The target is a bacterial NIF system FeS cluster assembly NifU N-terminal domain-containing protein.

Target sequence: MTQIQAATPEDTKGIEEMLTASGYSRTAINYYINKPHMGQIADPDITSQMTGSCGDTMGIYIKMDNGVVGDAKYQVMGCAGAISAAMAVVDLIKGKDLDYARTIDDGVVFNVLEEIPVKKHHCIQLAVKTLHKALDAYRLKKSA

Starting minibinder sequence: NKDIFSSKKSRRESMEKELEGLIEMLKDYVKKELKKYKKIDGKSLKKIKKKNKKLLKYILRYFLKLN

Predicted structure:
């Protein structure tokens, strides 16, 4: 199997320059370029999918391990704002219990990102809503 | 219970939406560069065009490497 070469810093420099000029912080740029934890989880314990008013679609996938988030992944059909916001949510919840995850709001996610363009702040709202939809569905499932 | 992200079509659609977002960002970037000049002459316009052709090449090359 031929190994696909990862993008070099020179390959991404132009894109990173545009992201900076658009108002993305270094943290948000790194989330977008590297896309850590992007993907799906087979047979997730907690999952949801949402389409925002902008047309962006987000999925969150969580596998529980002894009362905490053992693995978390996301998928996005959308822009750098949506991708970086989903990554921030996943980064916040890994290793945490669900009581903590339920406290996450727009402000907490924004603080992780540090800065994204004002017109992309709705992506933070979508990420938070997608998380809470998943947590609400899981809570109802367990009480049944 | 069908996951929106399960298909090859959804992967292609995700890549297309991401690329579309980068192209719109490039357009906004060009508009901002043009506004920095109170008067655009032929020399400054040629410089802006050359830079943006290079950025477009990097965007396309980035996506080819991811595929």
């Amino acid at each position: 199997m031929t190994q696909i070469q990862a993008a070099t810093p020179e390959d991404t420099k132009g894109i990173e320059e545009m992201l900076t000029a658009s108002g993305y912080s270094r943290t948000a740029i790194n989330y977008y370029i590297n896309k850590p934890h992007m993907g799906q989880i087979a047979d997730p314990d907690i999952t949801s999918q949402m389409t925002g008013s902008c047309g962006d679609t987000m999925g969150i996938y969580i596998k529980m391990d002894n009362g905490v988030v053992g693995d978390a992944k996301y998928q996005v059909m959308g822009c750098a704002g949506a991708i970086s916001a989903a990554m921030a949510v996943v980064d916040l919840i890994k290793g945490k219990d669900l009581d903590y995850a339920r406290t996450i709001d727009d402000g907490v996610v924004f603080n992780v990102l540090e800065e994204i363009p004002v017109k992309k702040h709705h992506c933070i709202q979508l990420a938070v809503k997608t998380l809470h939809k998943a947590l609400d569905a899981y809570r109802l499932k367990k009480s049944a | 219970n069908k996951d929106i992200f399960s298909s090859k079509k959804s992967r292609r659609e995700s890549m297309e939406k991401e690329l579309e977002g980068l192209i719109e960002m490039l357009k906004d970037y060009v508009k901002k560069e043009l506004k920095k000049y109170k008067k655009i002459d032929g020399k400054s316009l040629k410089k802006i065009k050359k830079k943006n052709k290079k950025l477009l090449k990097y965007i396309l090359r980035y996506f080819l490497k991811l595929n």

All structures and binding effects described here are computed predictions, and none has been tested experimentally.

I4L+E18L+R61E in the binder: keep or toss? Toss; predicted binding worsens sharply, and the starting design remains the baseline. There, binder Ile4 rests against target Gln49, Thr57 and Met77. Binder Glu18 hydrogen-bonds to target Tyr32 and forms a salt bridge with target Lys35, while binder Arg61 pairs with target Asp11. The variant cannot be placed reliably on the target. Losing both charge pairs is a plausible cause, but no single substitution can be blamed.

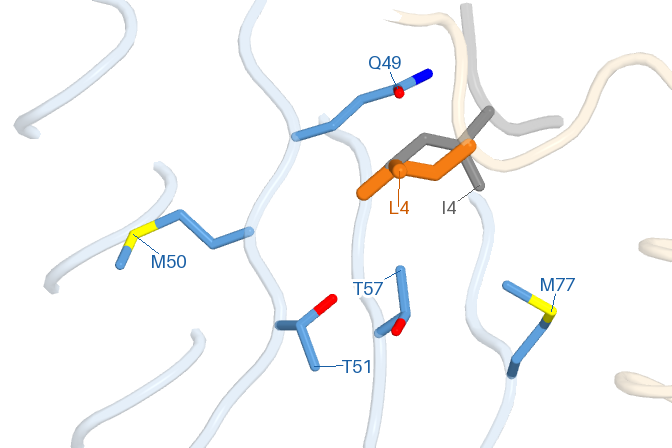
I4L near target Gln49, Thr57 and Met77, with the old side chain in gray, the new one in orange and target residues in blue. Only one of the repeated predictions is pictured each time, with dashes for its possible hydrogen bonds; the text goes by what most predictions agree on, which may be fewer bonds.

Is I59W something I'd regret ordering? Probably; modeled binding gets worse. In the binder's second helix, Ile59 touches target Met18, and tryptophan reaches target Ile15 as well. Nearby contacts shift, however, and binder Lys65 loses its salt bridge to target Asp11. The bulky ring may disturb how this helix sits.

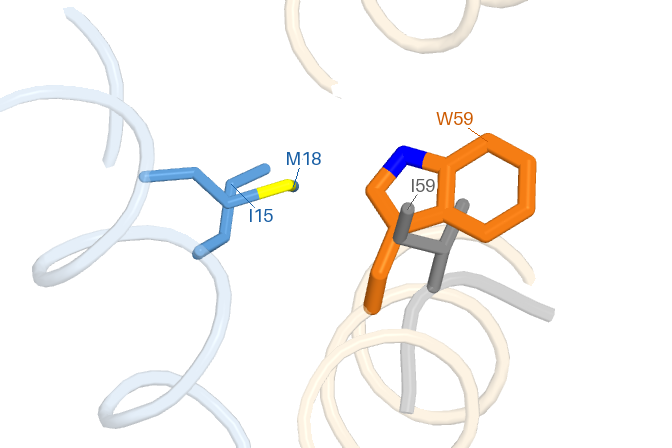
I59W beside target Ile15 and Met18.

If F5T were made, would binding suffer? Yes, it is predicted to. Phe5, in the binder's opening loop, lies across target strand residues Thr57, Met58, Gly59, Gln75, Val76 and Met77. Threonine reaches only Gln75. Binder Ile4 picks up some of the vacated contacts, but apparently cannot replace a broad aromatic ring.

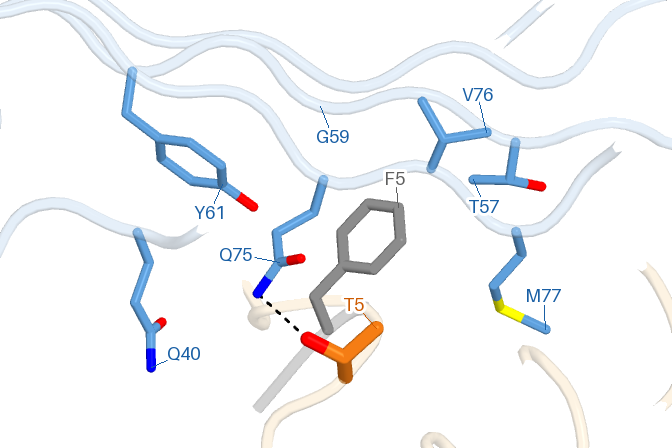
F5T with target Thr57, Gly59, Gln75, Val76 and Met77.

What does Y58F do to binding? It leaves predicted binding about the same, and the baseline stands. Tyr58, in the binder's second helix, only grazes target Glu10, Asp11, Gly14 and Ile15. Phenylalanine settles against Asp11 and Ile15 without evident benefit, and the missing hydroxyl seems to cost little.

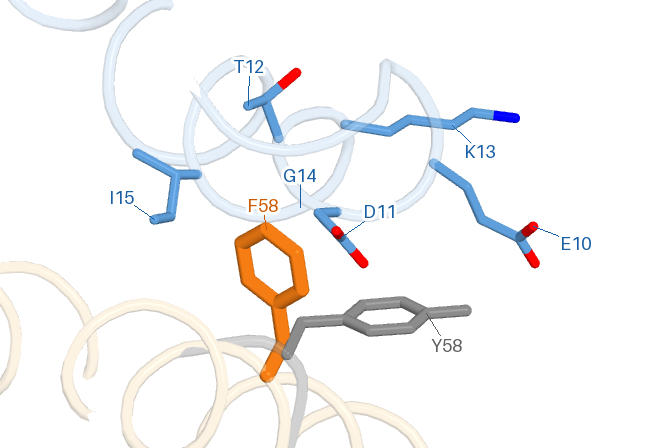
Y58F near target Glu10, Asp11, Gly14 and Ile15.

L22M+L55M+K65R: keep or toss? Either would do; computed binding is essentially unaffected, so the set is not adopted. Binder Met22 keeps leucine's contact with target Tyr32 and adds target Ile15 and Met18, whereas binder Met55 loosens the packing on target Gly14 and Met18. Binder Arg65 preserves the salt bridge to target Asp11 and reaches target Gln5, Ala7 and Thr8. These changes may cancel, or each may matter little.

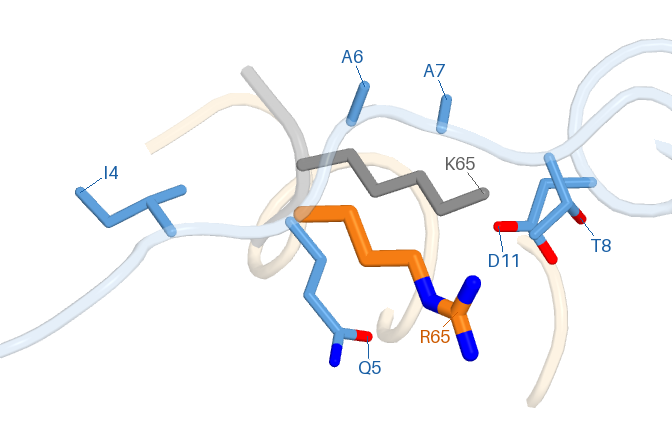
K65R with target Gln5, Ala7, Thr8 and Asp11.

Would I regret ordering L55Q? Not really; predicted binding is about unchanged, and the baseline keeps leucine. On the binder's second helix, Leu55 meets target Gly14 and Met18, while glutamine retains only Met18. This position does not appear to demand a strongly hydrophobic side chain.

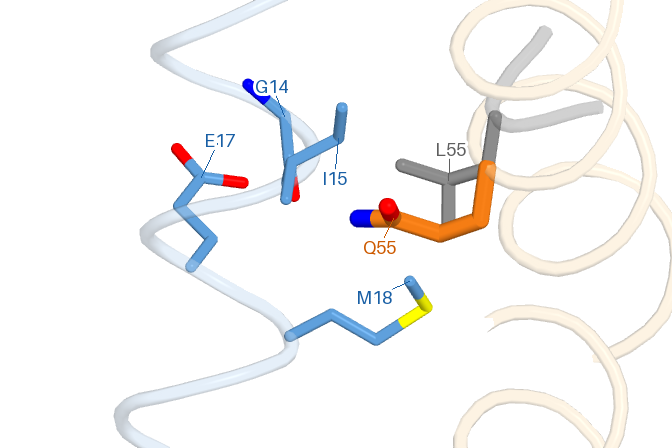
L55Q beside target Gly14 and Met18.

If M25D were made, would binding suffer? No, it is actually predicted to improve, and this variant becomes the baseline. Met25, in the binder's first helix, lies against target Met18, Leu19 and Ser22. Aspartate keeps the Leu19 contact, makes a backbone hydrogen bond with Ser22, hydrogen-bonds to target Tyr24 and forms a salt bridge with target Lys120. Elsewhere, binder Lys32 gains a hydrogen bond to the backbone of target Ser22, although binder Lys65 loses its salt bridge. A short acidic side chain seems to suit this patch because it engages polar groups that methionine leaves unused.

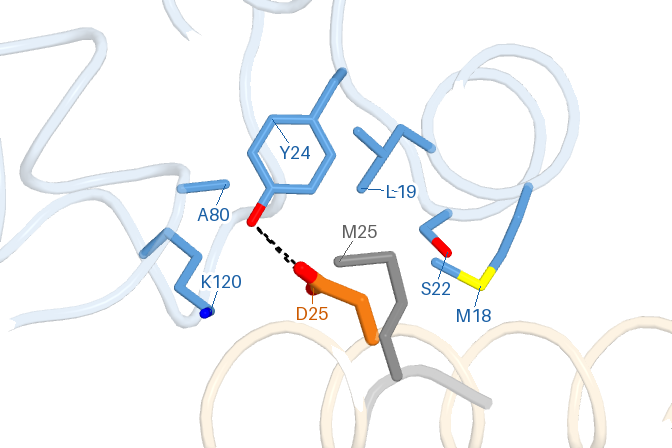
M25D among target Leu19, Ser22, Tyr24 and Lys120.

How does E18H affect binding? It severely impairs modeled binding. At this site in the binder's first helix, histidine preserves glutamate's hydrogen bond to target Tyr32 and its packing against target Tyr32 and Ile83. The salt bridge to target Lys35 disappears, as does the one between binder Asp25 and target Lys120. With so much else retained, the negative charge of Glu18 looks important.

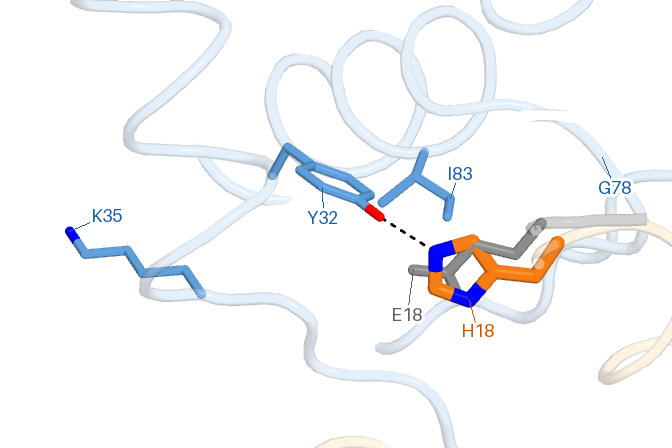
E18H with target Tyr32, Lys35 and Ile83.

Y62W: keep or toss? Either; predicted binding hardly moves, so tyrosine stays in the baseline. Tyr62, in the binder's second helix, contacts target Ile15, Tyr32 and Ile33 and hydrogen-bonds to target Lys35. Tryptophan gives up Tyr32 and Lys35 while gaining target Ala7, which suggests that another aromatic ring can serve without that hydrogen bond.

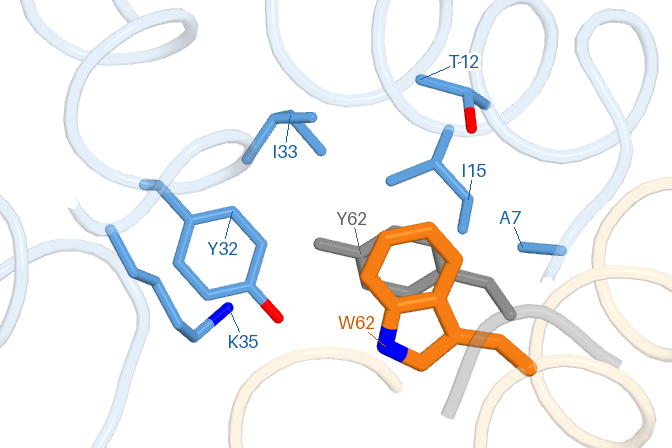
Y62W among target Ala7, Ile15, Tyr32, Ile33 and Lys35.

Is E18R an order I'd regret? Very probably; computed binding gets far worse. Binder Glu18 engages target Tyr32, Ile83 and Lys35, whereas the arginine variant yields no trustworthy bound arrangement to inspect. A long, positively charged side chain would presumably repel the lysine that glutamate attracts.

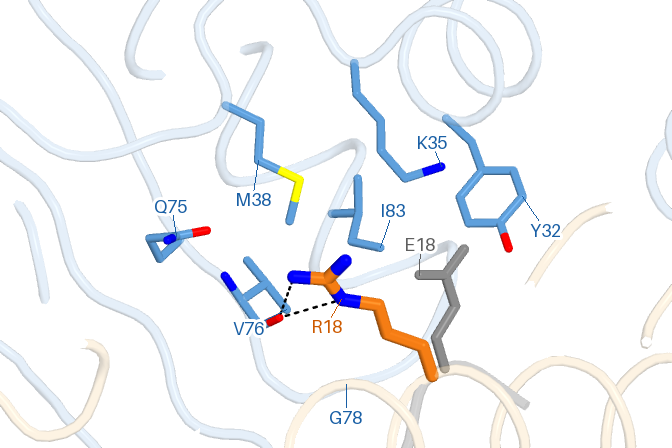
E18R near target Tyr32, Lys35 and Ile83.

Would binding suffer with E24D? No, it is expected to hold steady, and the baseline is unchanged. Glu24, in the binder's first helix, only brushes target Lys119 and Lys120. Aspartate forms a salt bridge with Lys119, while binder Glu13 loses contact with target Met77. An added charge pair need not bring a net gain.

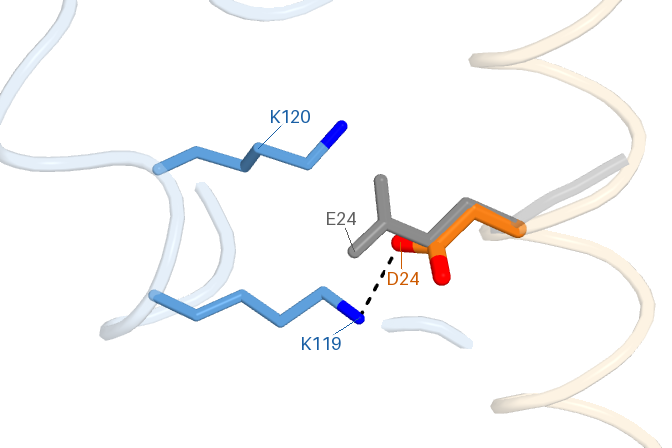
E24D beside target Lys119 and Lys120.

What does F5Y+S10D+R61H do to binding? It greatly weakens predicted binding. Binder Tyr5 loses most of phenylalanine's coverage of the target strands, touching only Gln75 and hydrogen-bonding to the Val76 backbone, and binder Asp3 parts from target Tyr61. Binder position 10 skims target Met77 as either serine or aspartate. Binder His61 replaces arginine's salt bridge to target Asp11 with a hydrogen bond. The lost loop packing echoes F5T, though its share of the damage is not isolated.

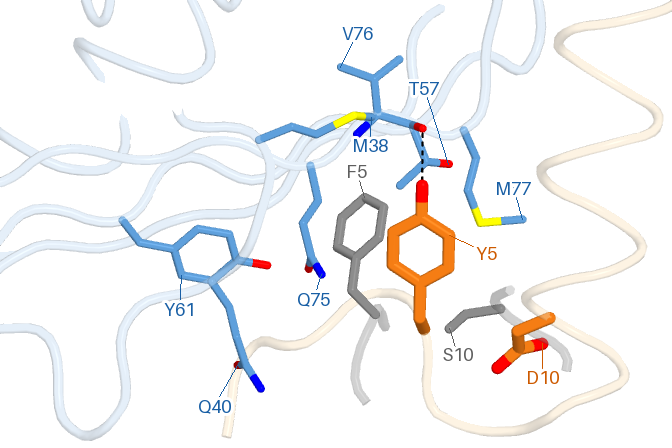
F5Y+S10D with target Thr57, Tyr61, Gln75, Val76 and Met77.

Y58S: keep or toss? Keep; modeled binding improves, and Y58S joins M25D in the baseline. Before the substitution, binder Tyr58 rests on target Glu10, Asp11 and Gly14. Serine hydrogen-bonds to Asp11 and touches target Ile15, while binder Arg61 gains contacts with target Gln5 and Ala6. Target Lys120 also switches its salt bridge from binder Asp25 to binder Glu24. Since phenylalanine makes little difference here, the benefit may come from a small polar side chain fitting closely against the target helix.

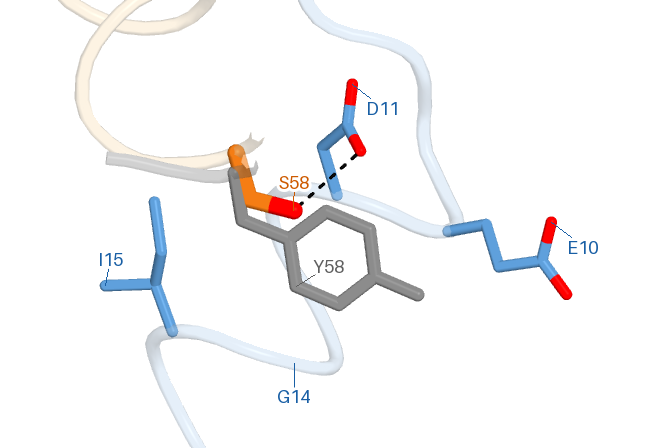
Y58S near target Glu10, Asp11, Gly14 and Ile15.

Would I regret ordering S6P+K57N+L64M? Probably; predicted binding gets worse. Binder Pro6 loses serine's faint contact with target Gln40, and binder position 57 has no lasting partner either way. Binder Leu64 leans on target Ile4, whereas methionine merely grazes target Gln5. Binder Asp3 also loses its hydrogen bonds to target Gln40, Gln49 and Tyr61, although binder Lys2 gains backbone bonds to the latter two. Proline may be reshaping the loop, but the substitutions cannot be judged separately.

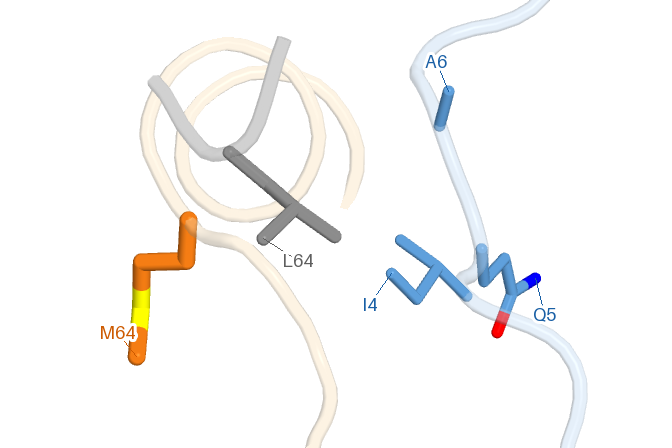
L64M beside target Ile4, Gln5 and Ala6.

If Y29F+Y62F+F63V were made, would binding suffer? No, computed binding improves, and all three enter the baseline. Binder Phe29 covers target Met18 and Ala21 just as tyrosine does. Binder Phe62 gives up the hydrogen bond to target Lys35 but extends its packing from target Ile15 to Ala7, Tyr32 and Ile33. Binder Val63 drops a marginal contact with target Tyr32. Broader hydrophobic packing at position 62 is a reasonable explanation, but the credit belongs to the set.

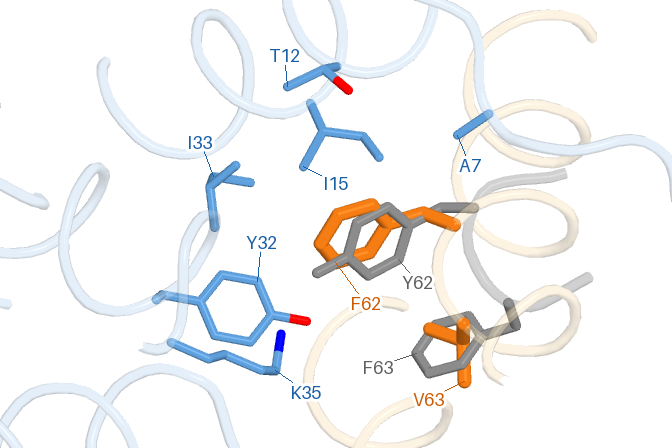
Y62F+F63V with target Ala7, Ile15, Tyr32, Ile33 and Lys35.

What is the effect of E18Y on binding? It impairs predicted binding by a wide margin. Binder Tyr18 hydrogen-bonds to the backbone of target Val76 and touches target Ile83, abandoning glutamate's bonds to target Tyr32 and Lys35. As with histidine, a hydrogen bond and packing seem unable to stand in for the charge pair.

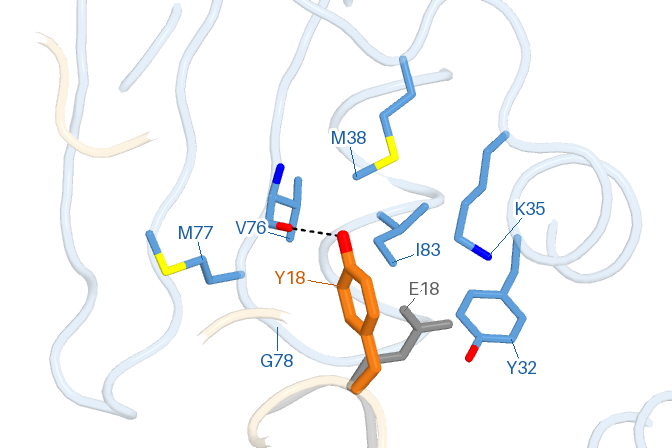
E18Y among target Tyr32, Lys35, Val76 and Ile83.

L66Q: keep or toss? Either; modeled binding is about the same, and the substitution is not carried forward. Leu66, in the binder's tail, has no stable target partner. Glutamine touches and hydrogen-bonds to target Lys35, but a bond from a flexible end may be worth little in competition with water.

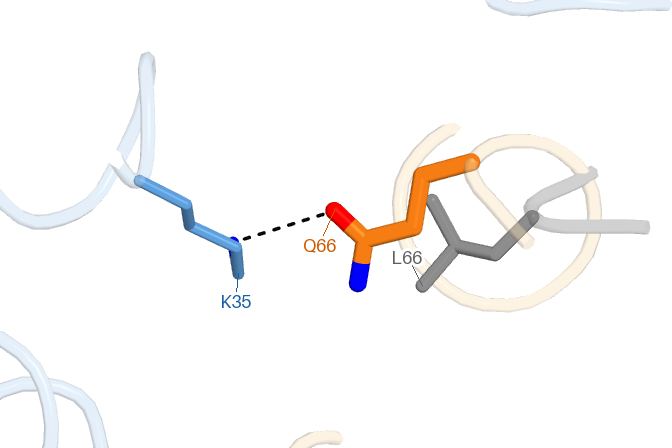
L66Q beside target Lys35.

Is D3N something I'd regret ordering? Not really; predicted binding is much the same, and the baseline retains aspartate. Binder Asp3 hydrogen-bonds to target Gln40 and Tyr61, while asparagine bonds to target Gln40 and Gln49. This loop position appears to manage without a negative charge.

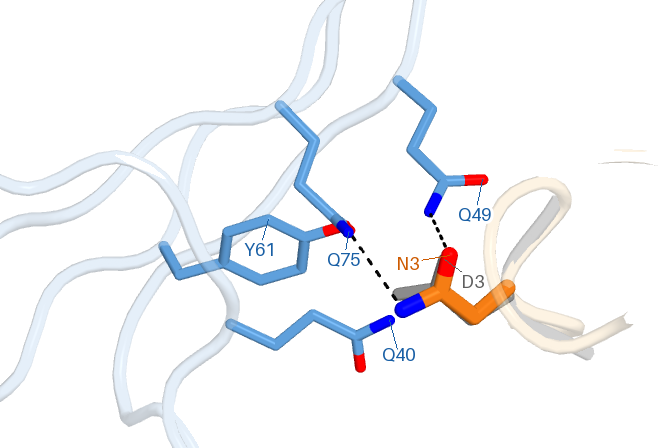
D3N with target Gln40, Gln49 and Tyr61.

If E24D were made on the current baseline, would binding suffer? No, it is again predicted to hold steady, so glutamate stays. Binder Asp24 turns a glancing contact with target Lys119 into a salt bridge, and binder Glu13 again lets go of target Met77. The same trade gives the same result in both backgrounds.

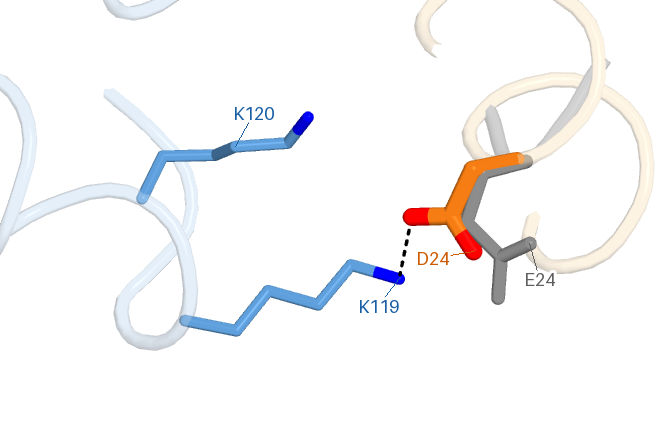
E24D near target Lys119 and Lys120.

The best design overall carries M25D+Y29F+Y58S+Y62F+F63V and is predicted to bind far better than the starting design, with a confidently modeled interface.

Final sequence: NKDIFSSKKSRRESMEKELEGLIEDLKDFVKKELKKYKKIDGKSLKKIKKKNKKLLKSILRFVLKLN

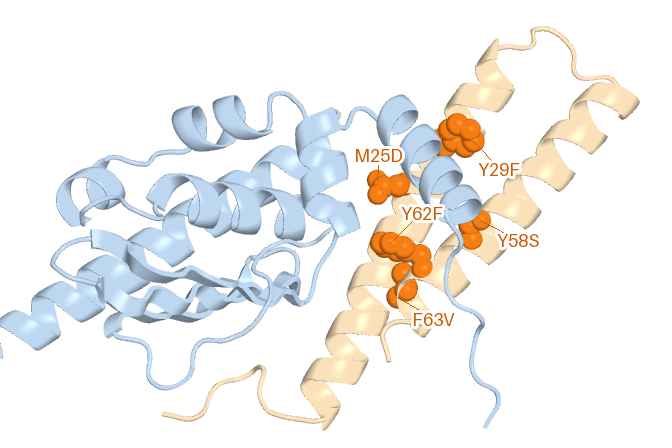
The whole final complex, with the target in pale blue, the binder in pale orange and side chains that differ from the start as orange spheres.

Against this target, the predictions most clearly favor glutamate at binder position 18, where it meets target Tyr32 and Lys35, and phenylalanine at position 5, spread over the target strands around Thr57 and Met77. They also favor short polar side chains at two binder sites: Asp25, bonding to target Ser22 and Tyr24, and Ser58, bonding to target Asp11.

Around these, the preferred design places hydrophobic binder residues Leu26, Phe29 and Ile59 against target Met18, and the aromatic Phe62 against target Ala7, Ile15, Tyr32 and Ile33. The benefit of Phe29 and Phe62 is seen only together with Val63. Binder Arg61 supplies a positive partner for target Asp11, although its contribution is never tested alone.

The predictions argue against neutral or positive replacements for binder Glu18, reduced ring packing at position 5 and tryptophan at position 59, and more tentatively against proline in the opening loop. Binder positions 3, 24, 55 and 66 tolerate the substitutions tried, but extra polar bonds at 24 and 66 bring no predicted gain.